# A nanobody against a Pseudomonas DUF7716 protein

The site on this DUF7716 domain-containing protein from Pseudomonas posed an awkward chemical problem. Carboxylates and exposed backbone lay among aromatic and leucine side chains, so a binder had to cover greasy surface without stranding polar groups away from water. All structures and binding effects described here were computed, not measured.

Target sequence: MAEKKWGGEMVVYENLDILISEFKSLDKFGTLFVNRVQWARYPADAQIFLLVGDDELEDLNDQGCPVLAAENDAEYLLDVELFQSVVELQIEKMPDSAVSDFIFSINYYLENDDFYAPH

Starting nanobody: QVQLVESGGGLVQAGGSLRLSCAASGFTFKHAILHWYRQAPGKEREWVAAIRLGGGSTHYADSVKGRFTISRDNAKNTVYLQMNSLKPEDTAVYYCNVVIRSPKGPNEMYWGQGTQVTVSA

Backbone model:
Amino acid sequence: MAEKKWGGEMVVYENLDILISEFKSLDKFGTLFVNRVQWARYPADAQIFLLVGDDELEDLNDQGCPVLAAENDAEYLLDVELFQSVVELQIEKMPDSAVSDFIFSINYYLENDDFYAPH
Amino acid sequence: QVQLVESGGGLVQAGGSLRLSCAASGFTFKHAILHWYRQAPGKEREWVAAIRLGGGSTHYADSVKGRFTISRDNAKNTVYLQMNSLKPEDTAVYYCNVVIRSPKGPNEMYWGQGTQVTVSA
Repeated sequence: MAEKKWGGEMVVYENLDILISEFKSLDKFGTLFVNRVQWARYPADAQIFLLVGDDELEDLNDQGCPVLAAENDAEYLLDVELFQSVVELQIEKMPDSAVSDFIFSINYYLENDDFYAPH
Repeated sequence: QVQLVESGGGLVQAGGSLRLSCAASGFTFKHAILHWYRQAPGKEREWVAAIRLGGGSTHYADSVKGRFTISRDNAKNTVYLQMNSLKPEDTAVYYCNVVIRSPKGPNEMYWGQGTQVTVSA
């Protein structure tokens, strides 16, 4: 497992399933970015970009978006801490969740600013 | 309407301390990041520190790590920059900046007018 350095590196997850499989090890001080068209149409297959440190917080374009994210046509999705909370709650409520269940819970949070809690 | 008002700047001797404030209002904190930047005369603006307003996590430039602390007071909608062990090279105008992020819309970015910090030898 490669050691992450603060600044200068963006991590790319090829799809949501890979990101979820590693969710506990994600840097909780990081932020996730996606192409919003790909996320809306193909959320299970969209690449997810993780940025931390200087690359997320310092190196911003005129619109306040990290330059590395903008170069990949990616925009803010969710802070890692919030993503980890969404995934943990979904697993707690439905231990055999499929990718589609996680997509629902993530989108619920994005729409409602609140966690999905079946019941 | 988004408003950012910095205060707390002034003249201090090297080794001294100052606390800057940024009163921040008119936006939802959950997805926002507040930054401190500084600009010395004749130099480019330099990032100093950031705090995620939703979760409270913090990040610092190497040049200020261990000396500066960014924090927030939830009740007052105010972010602070506590600056200890000040050096003459910390002399600059300090600016508060907020990036308001939305998972459904574009980012919005706002700047305060700045507060002068002068550190004498």

Each mutant was compared with the parent sequence, meaning the best design up to that point. Nanobody numbering is sequential along the chain.

## 1. K104H

With K104H in CDR3, predicted affinity held about steady, and the parent sequence stayed. Lysine had formed a salt bridge with target E111; histidine instead lay against target L110 and hydrogen-bonded to its backbone, apparently an even trade.

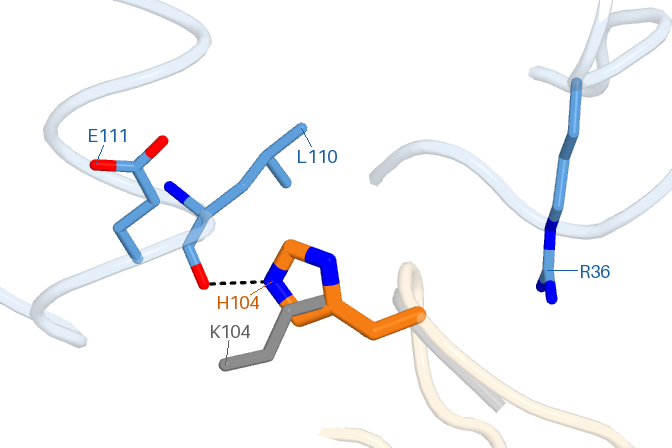
K104H beside target R36, L110 and E111, with the old side chain gray, the new one orange and target residues blue. Only one of the repeated predictions is pictured each time, with dashes for its possible hydrogen bonds; the description keeps to bonds found in a majority of the models.

## 2. A50W/H59N

The A50W/H59N mutant was predicted to bind far more loosely. In CDR2, A50 had touched target L57, and H59 target G53 and L57, but the mutant could not be placed reliably. Tryptophan may have been too bulky, although neither mutation was tested alone.

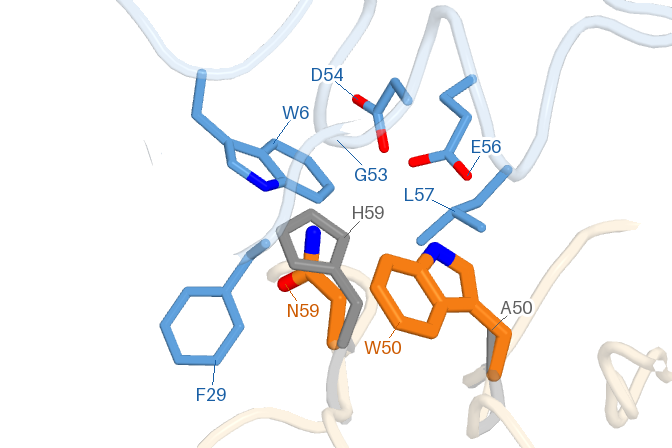
A50W/H59N overlaid on the parent's pose, near target G53, D54, E56 and L57.

## 3. S102I

With S102I introduced, computed affinity fell. This CDR3 residue bonded to target R36 through its backbone, as did isoleucine. Elsewhere, binder R101 gained contact with target T31, while binder H31 and R52 stopped packing against target Y76 and F29, respectively. Nothing at the mutated position itself explained the loss.

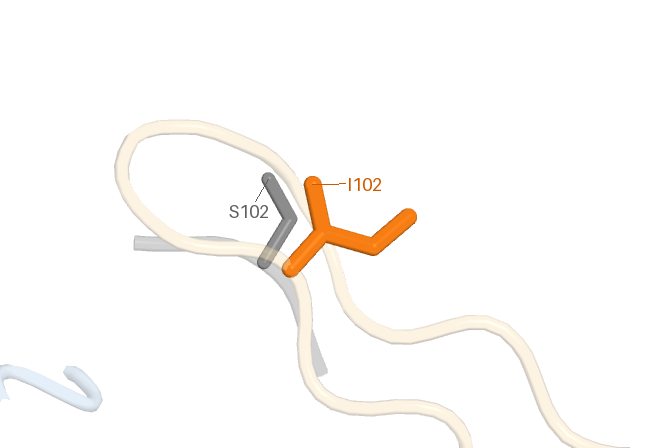
S102I, with no target residue near enough to be drawn.

## 4. K104D

With K104D, the nanobody was expected to bind less avidly. The salt bridge to target E111 vanished, and aspartate only grazed target R36. Unlike histidine, it offered little in exchange, and its charge probably sat badly near the glutamate.

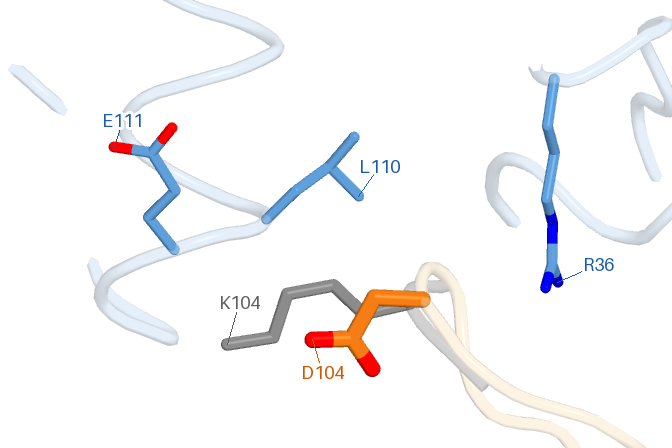
K104D with target R36, L110 and E111.

## 5. P103Y/M109L

The P103Y/M109L mutant gained predicted affinity and became the parent sequence. In CDR3, proline had rested on target Y76 and L110; tyrosine spread across target R36, W39, L77 and L110, keeping the backbone bond to R36. Leucine settled against target Q63 and G64, on a loop that methionine had only brushed, while binder H31 lost its packing on target Y76. Better burial at either mutated position could have supplied the gain.

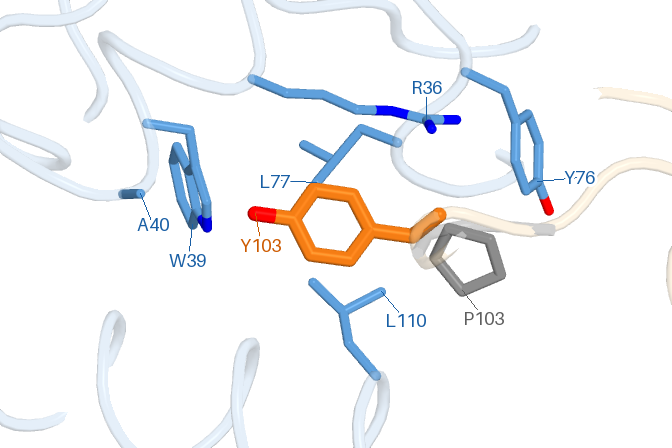
P103Y among target R36, W39, Y76, L77 and L110.

## 6. G55N

Carrying G55N, the binder rose in modelled affinity, and the mutation was kept. This CDR2 glycine had scarcely reached target E81, whereas asparagine leaned on target F29. Binder H31 regained its packing on target Y76, while binder A50 and R52 lost theirs on target L57 and F29. Having a side chain to cover the phenyl ring plausibly helped.

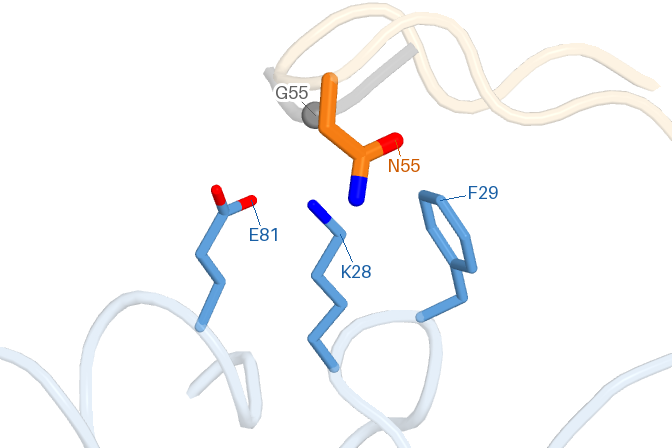
G55N near target K28, F29 and E81.

## 7. R52K

R52K gave tighter predicted binding and was carried forward. The CDR2 arginine had paired with target E56 and hydrogen-bonded to target T31 and the F29 and G30 backbone. Lysine kept all but the G30 bond, added a salt bridge to target D79, and packed against target E56 and L57. Binder A50 also returned to target L57, and binder R101 bonded to target T31. Since charge was unchanged, the compact ammonium group probably fitted between the carboxylates better than a broad guanidinium.

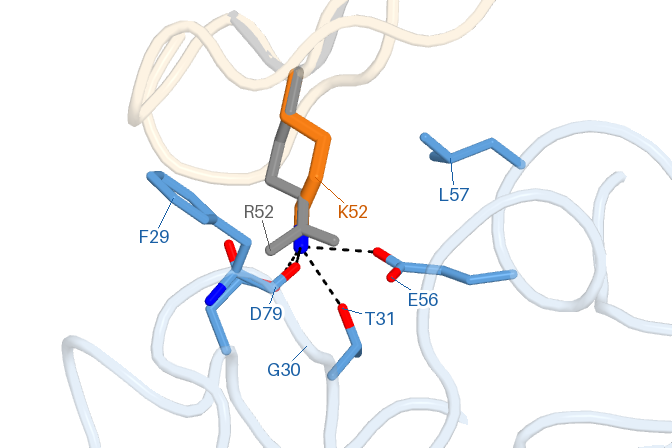
R52K among target F29, G30, T31, E56, L57 and D79.

## 8. S57N/K104H

With S57N/K104H introduced, computed affinity rose, and both mutations joined the parent sequence. In CDR2, N57 lay on target F29 as serine had. H104 traded lysine's bond to the target E111 backbone for one to the L110 backbone, and rested against E111. Binder N55 gained a hydrogen bond to target E81, while binder R101 lost its salt bridge to target E56. The earlier neutrality of K104H hinted at a role for S57N, but the background had since changed.

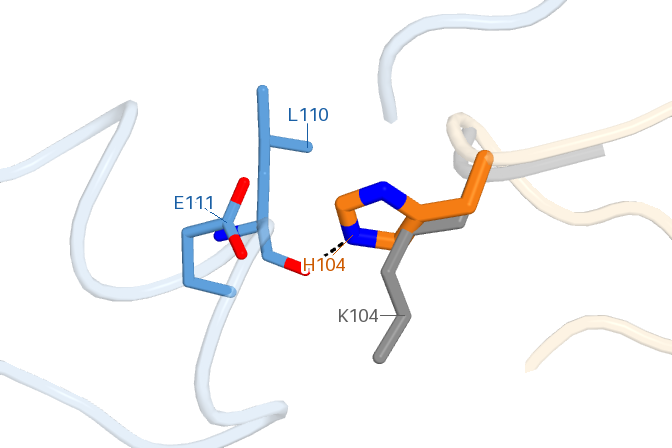
K104H beside target L110 and E111.

## 9. A50L

With A50L, the binder was expected to bind far less avidly. Leucine pressed on target L57, which alanine now hardly reached, but binder K52, H59 and R101 lost hydrogen bonds to target G30, D54 and T31, respectively. R101 did recover its salt bridge to target E56. The added bulk probably displaced its neighbours, consistent with the tryptophan-containing mutant.

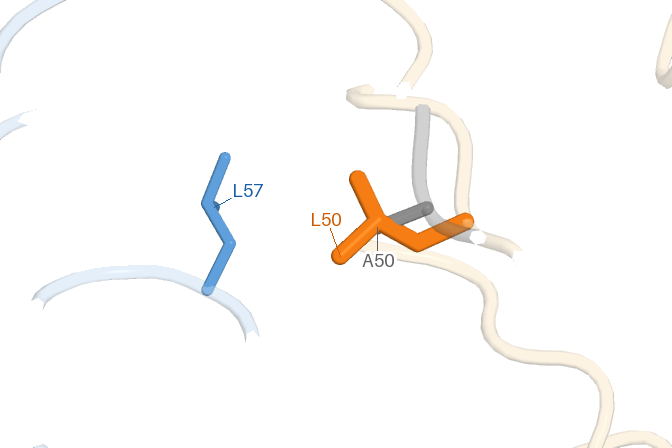
A50L next to target L57.

## 10. N107L

The N107L mutant suffered a large loss of predicted affinity and had no dependable binding mode. The CDR3 asparagine had hydrogen-bonded to the backbone of target Q63 and G64. Leucine is similar in size but lacks the amide, suggesting that those bonds anchored the loop.

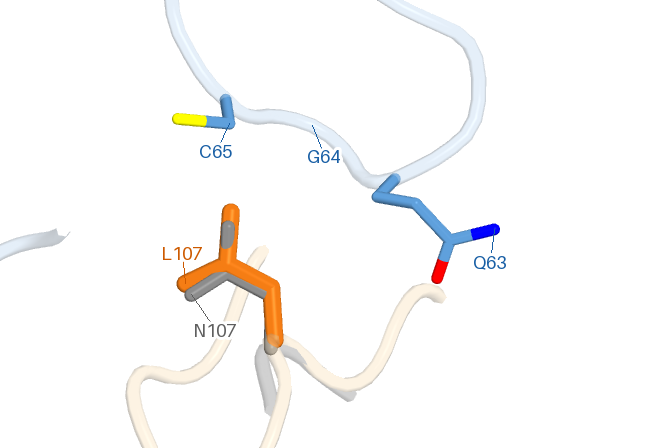
N107L superimposed on the parent's pose, beside target Q63, G64 and C65.

## 11. Y103D

When the binder carried Y103D, its modelled affinity fell. Aspartate kept the backbone bond to target R36 and contact with target L110, but gave up packing against target R36, W39 and L77. Binder H31, K52 and R101 also lost hydrogen bonds. A short carboxylate seemed a poor substitute for a ring on this largely hydrophobic patch, even with an arginine nearby.

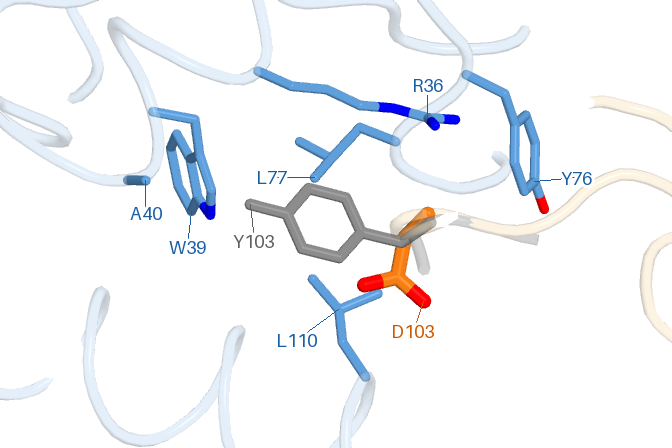
Y103D among target R36, W39, L77 and L110.

## 12. H31Y/K52A

For H31Y/K52A, the prediction was much looser binding, with no trustworthy placement. In CDR1, H31 had hydrogen-bonded to target Y76 and D113, while K52 had bridged target E56 and D79. Stripping the cation from those acids was a likely cost, though crowding by tyrosine could also have contributed.

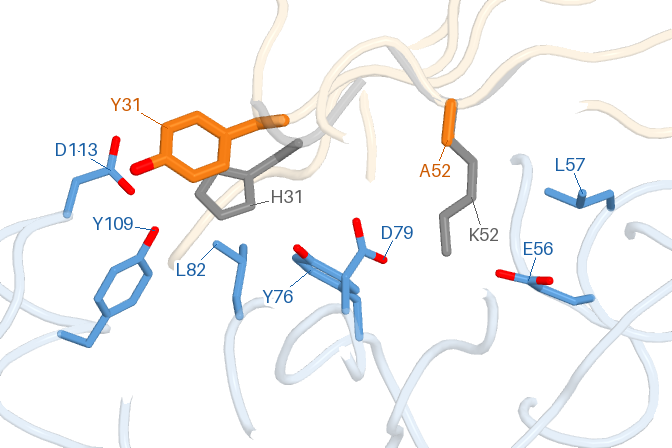
H31Y/K52A laid onto the parent's pose, near target E56, Y76, D79 and D113.

## 13. K30E/V99S

With K30E/V99S introduced, computed affinity fell steeply, and no convincing complex emerged. K30 in CDR1 had paired with target D113, bonded to target Y109 and touched target L82; V99 in CDR3 had covered target G64. Charge repulsion, lost nonpolar contact or both could have been responsible.

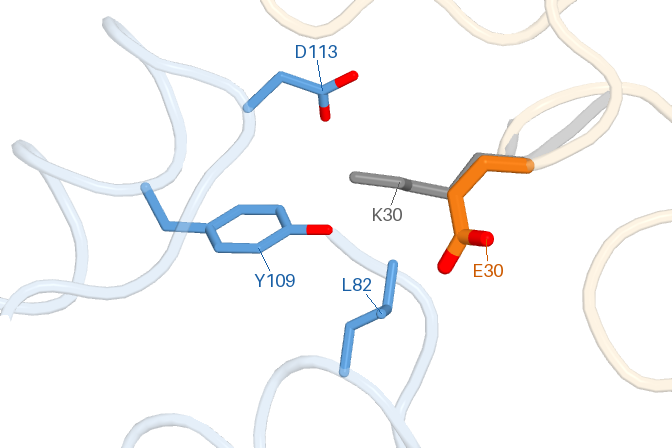
K30E overlaid on the parent's pose, beside target L82, Y109 and D113.

## 14. Y103F/L109E

With Y103F/L109E, the nanobody was expected to bind less avidly. Phenylalanine reproduced tyrosine's contacts, but glutamate left target Q63 and G64 and merely skimmed target D62. Binder H104 also stopped packing on target E111. The contacts pointed toward L109E, without excluding a role for the tyrosine hydroxyl.

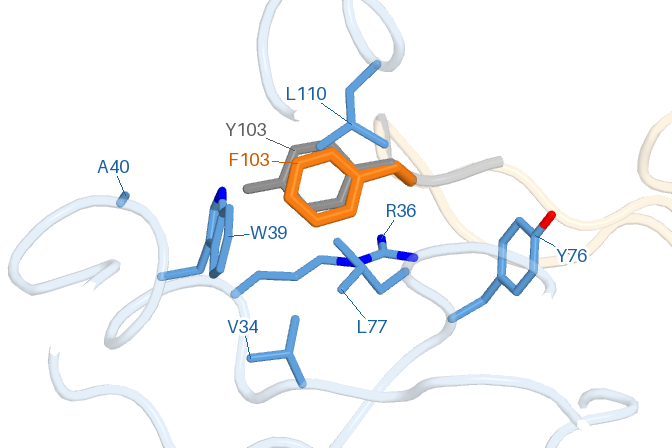
Y103F among target R36, W39, L77 and L110.

## 15. H104K/L109T

The H104K/L109T mutant lost predicted affinity. Lysine still lay against target E111, bonding to its backbone instead of that of L110, while threonine made only glancing contact with target Q63 and G64. Lost leucine packing was the likelier cause, given the earlier equivalence of lysine and histidine, but it was not isolated.

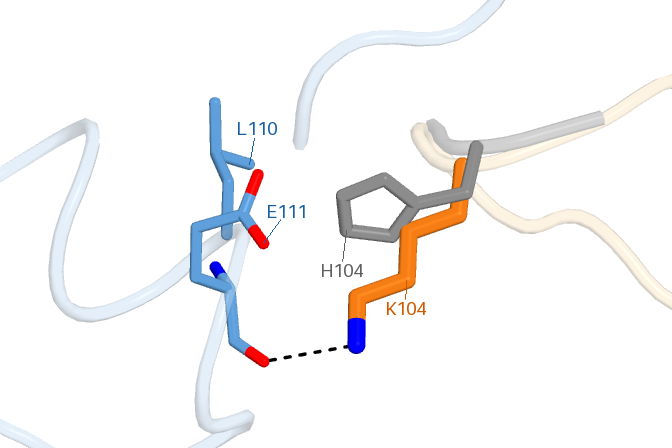
H104K beside target L110 and E111.

## 16. R101S

Carrying R101S, the binder dropped in modelled affinity. At this CDR3 position, serine still touched target Y76 but lost arginine's salt bridge to target D79 and hydrogen bond to target T31. Binder H31 also lost packing on Y76, and binder N55 its bond to target E81. Reach and positive charge probably both mattered.

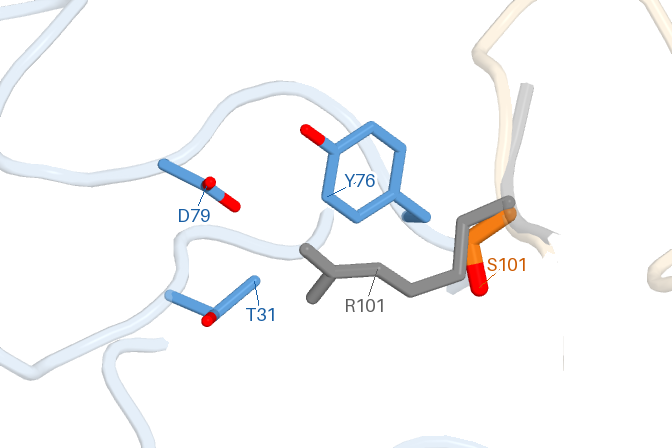
R101S with target T31, Y76 and D79.

## The resulting design and the target's preferences

The best design was mutant 8, carrying R52K/G55N/S57N/P103Y/K104H/M109L. It had a confidently modelled interface and was predicted to bind far better than the starting nanobody.

Final sequence: QVQLVESGGGLVQAGGSLRLSCAASGFTFKHAILHWYRQAPGKEREWVAAIKLGNGNTHYADSVKGRFTISRDNAKNTVYLQMNSLKPEDTAVYYCNVVIRSYHGPNELYWGQGTQVTVSA

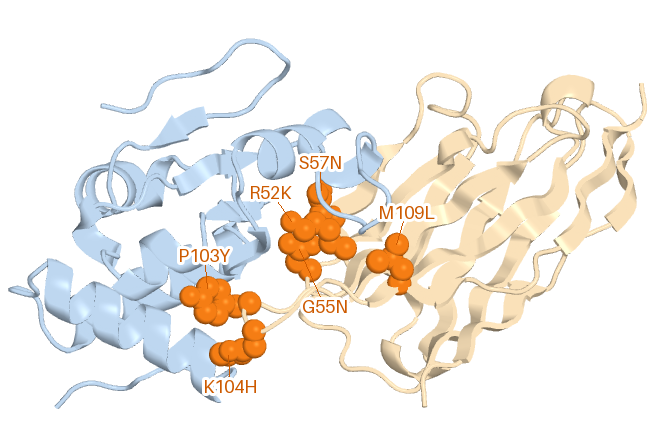
The final complex, with the target pale blue, the binder pale orange and side chains that differ from the start as orange spheres.

The predictions favored cations placed precisely against the target's acids: lysine at binder position 52 between E56 and D79, arginine at 101 against D79, and probably lysine at 30 beside D113. They also favored an aromatic ring at 103 over target W39, L77 and L110, and asparagine at 107 for the target's Q63 and G64 backbone. Asparagine helped at 55, and position 50 did best as a small alanine. Support for binder H31, N57, H59, V99 and L109 came only from paired mutations, while 104 accepted histidine or lysine.

The predictions argued against bulk at 50, isoleucine at 102, aspartate at 103 or 104, and replacing the amide at 107 with hydrocarbon. More tentatively, they disfavored an acid at 30 and a polar or charged side chain at 109.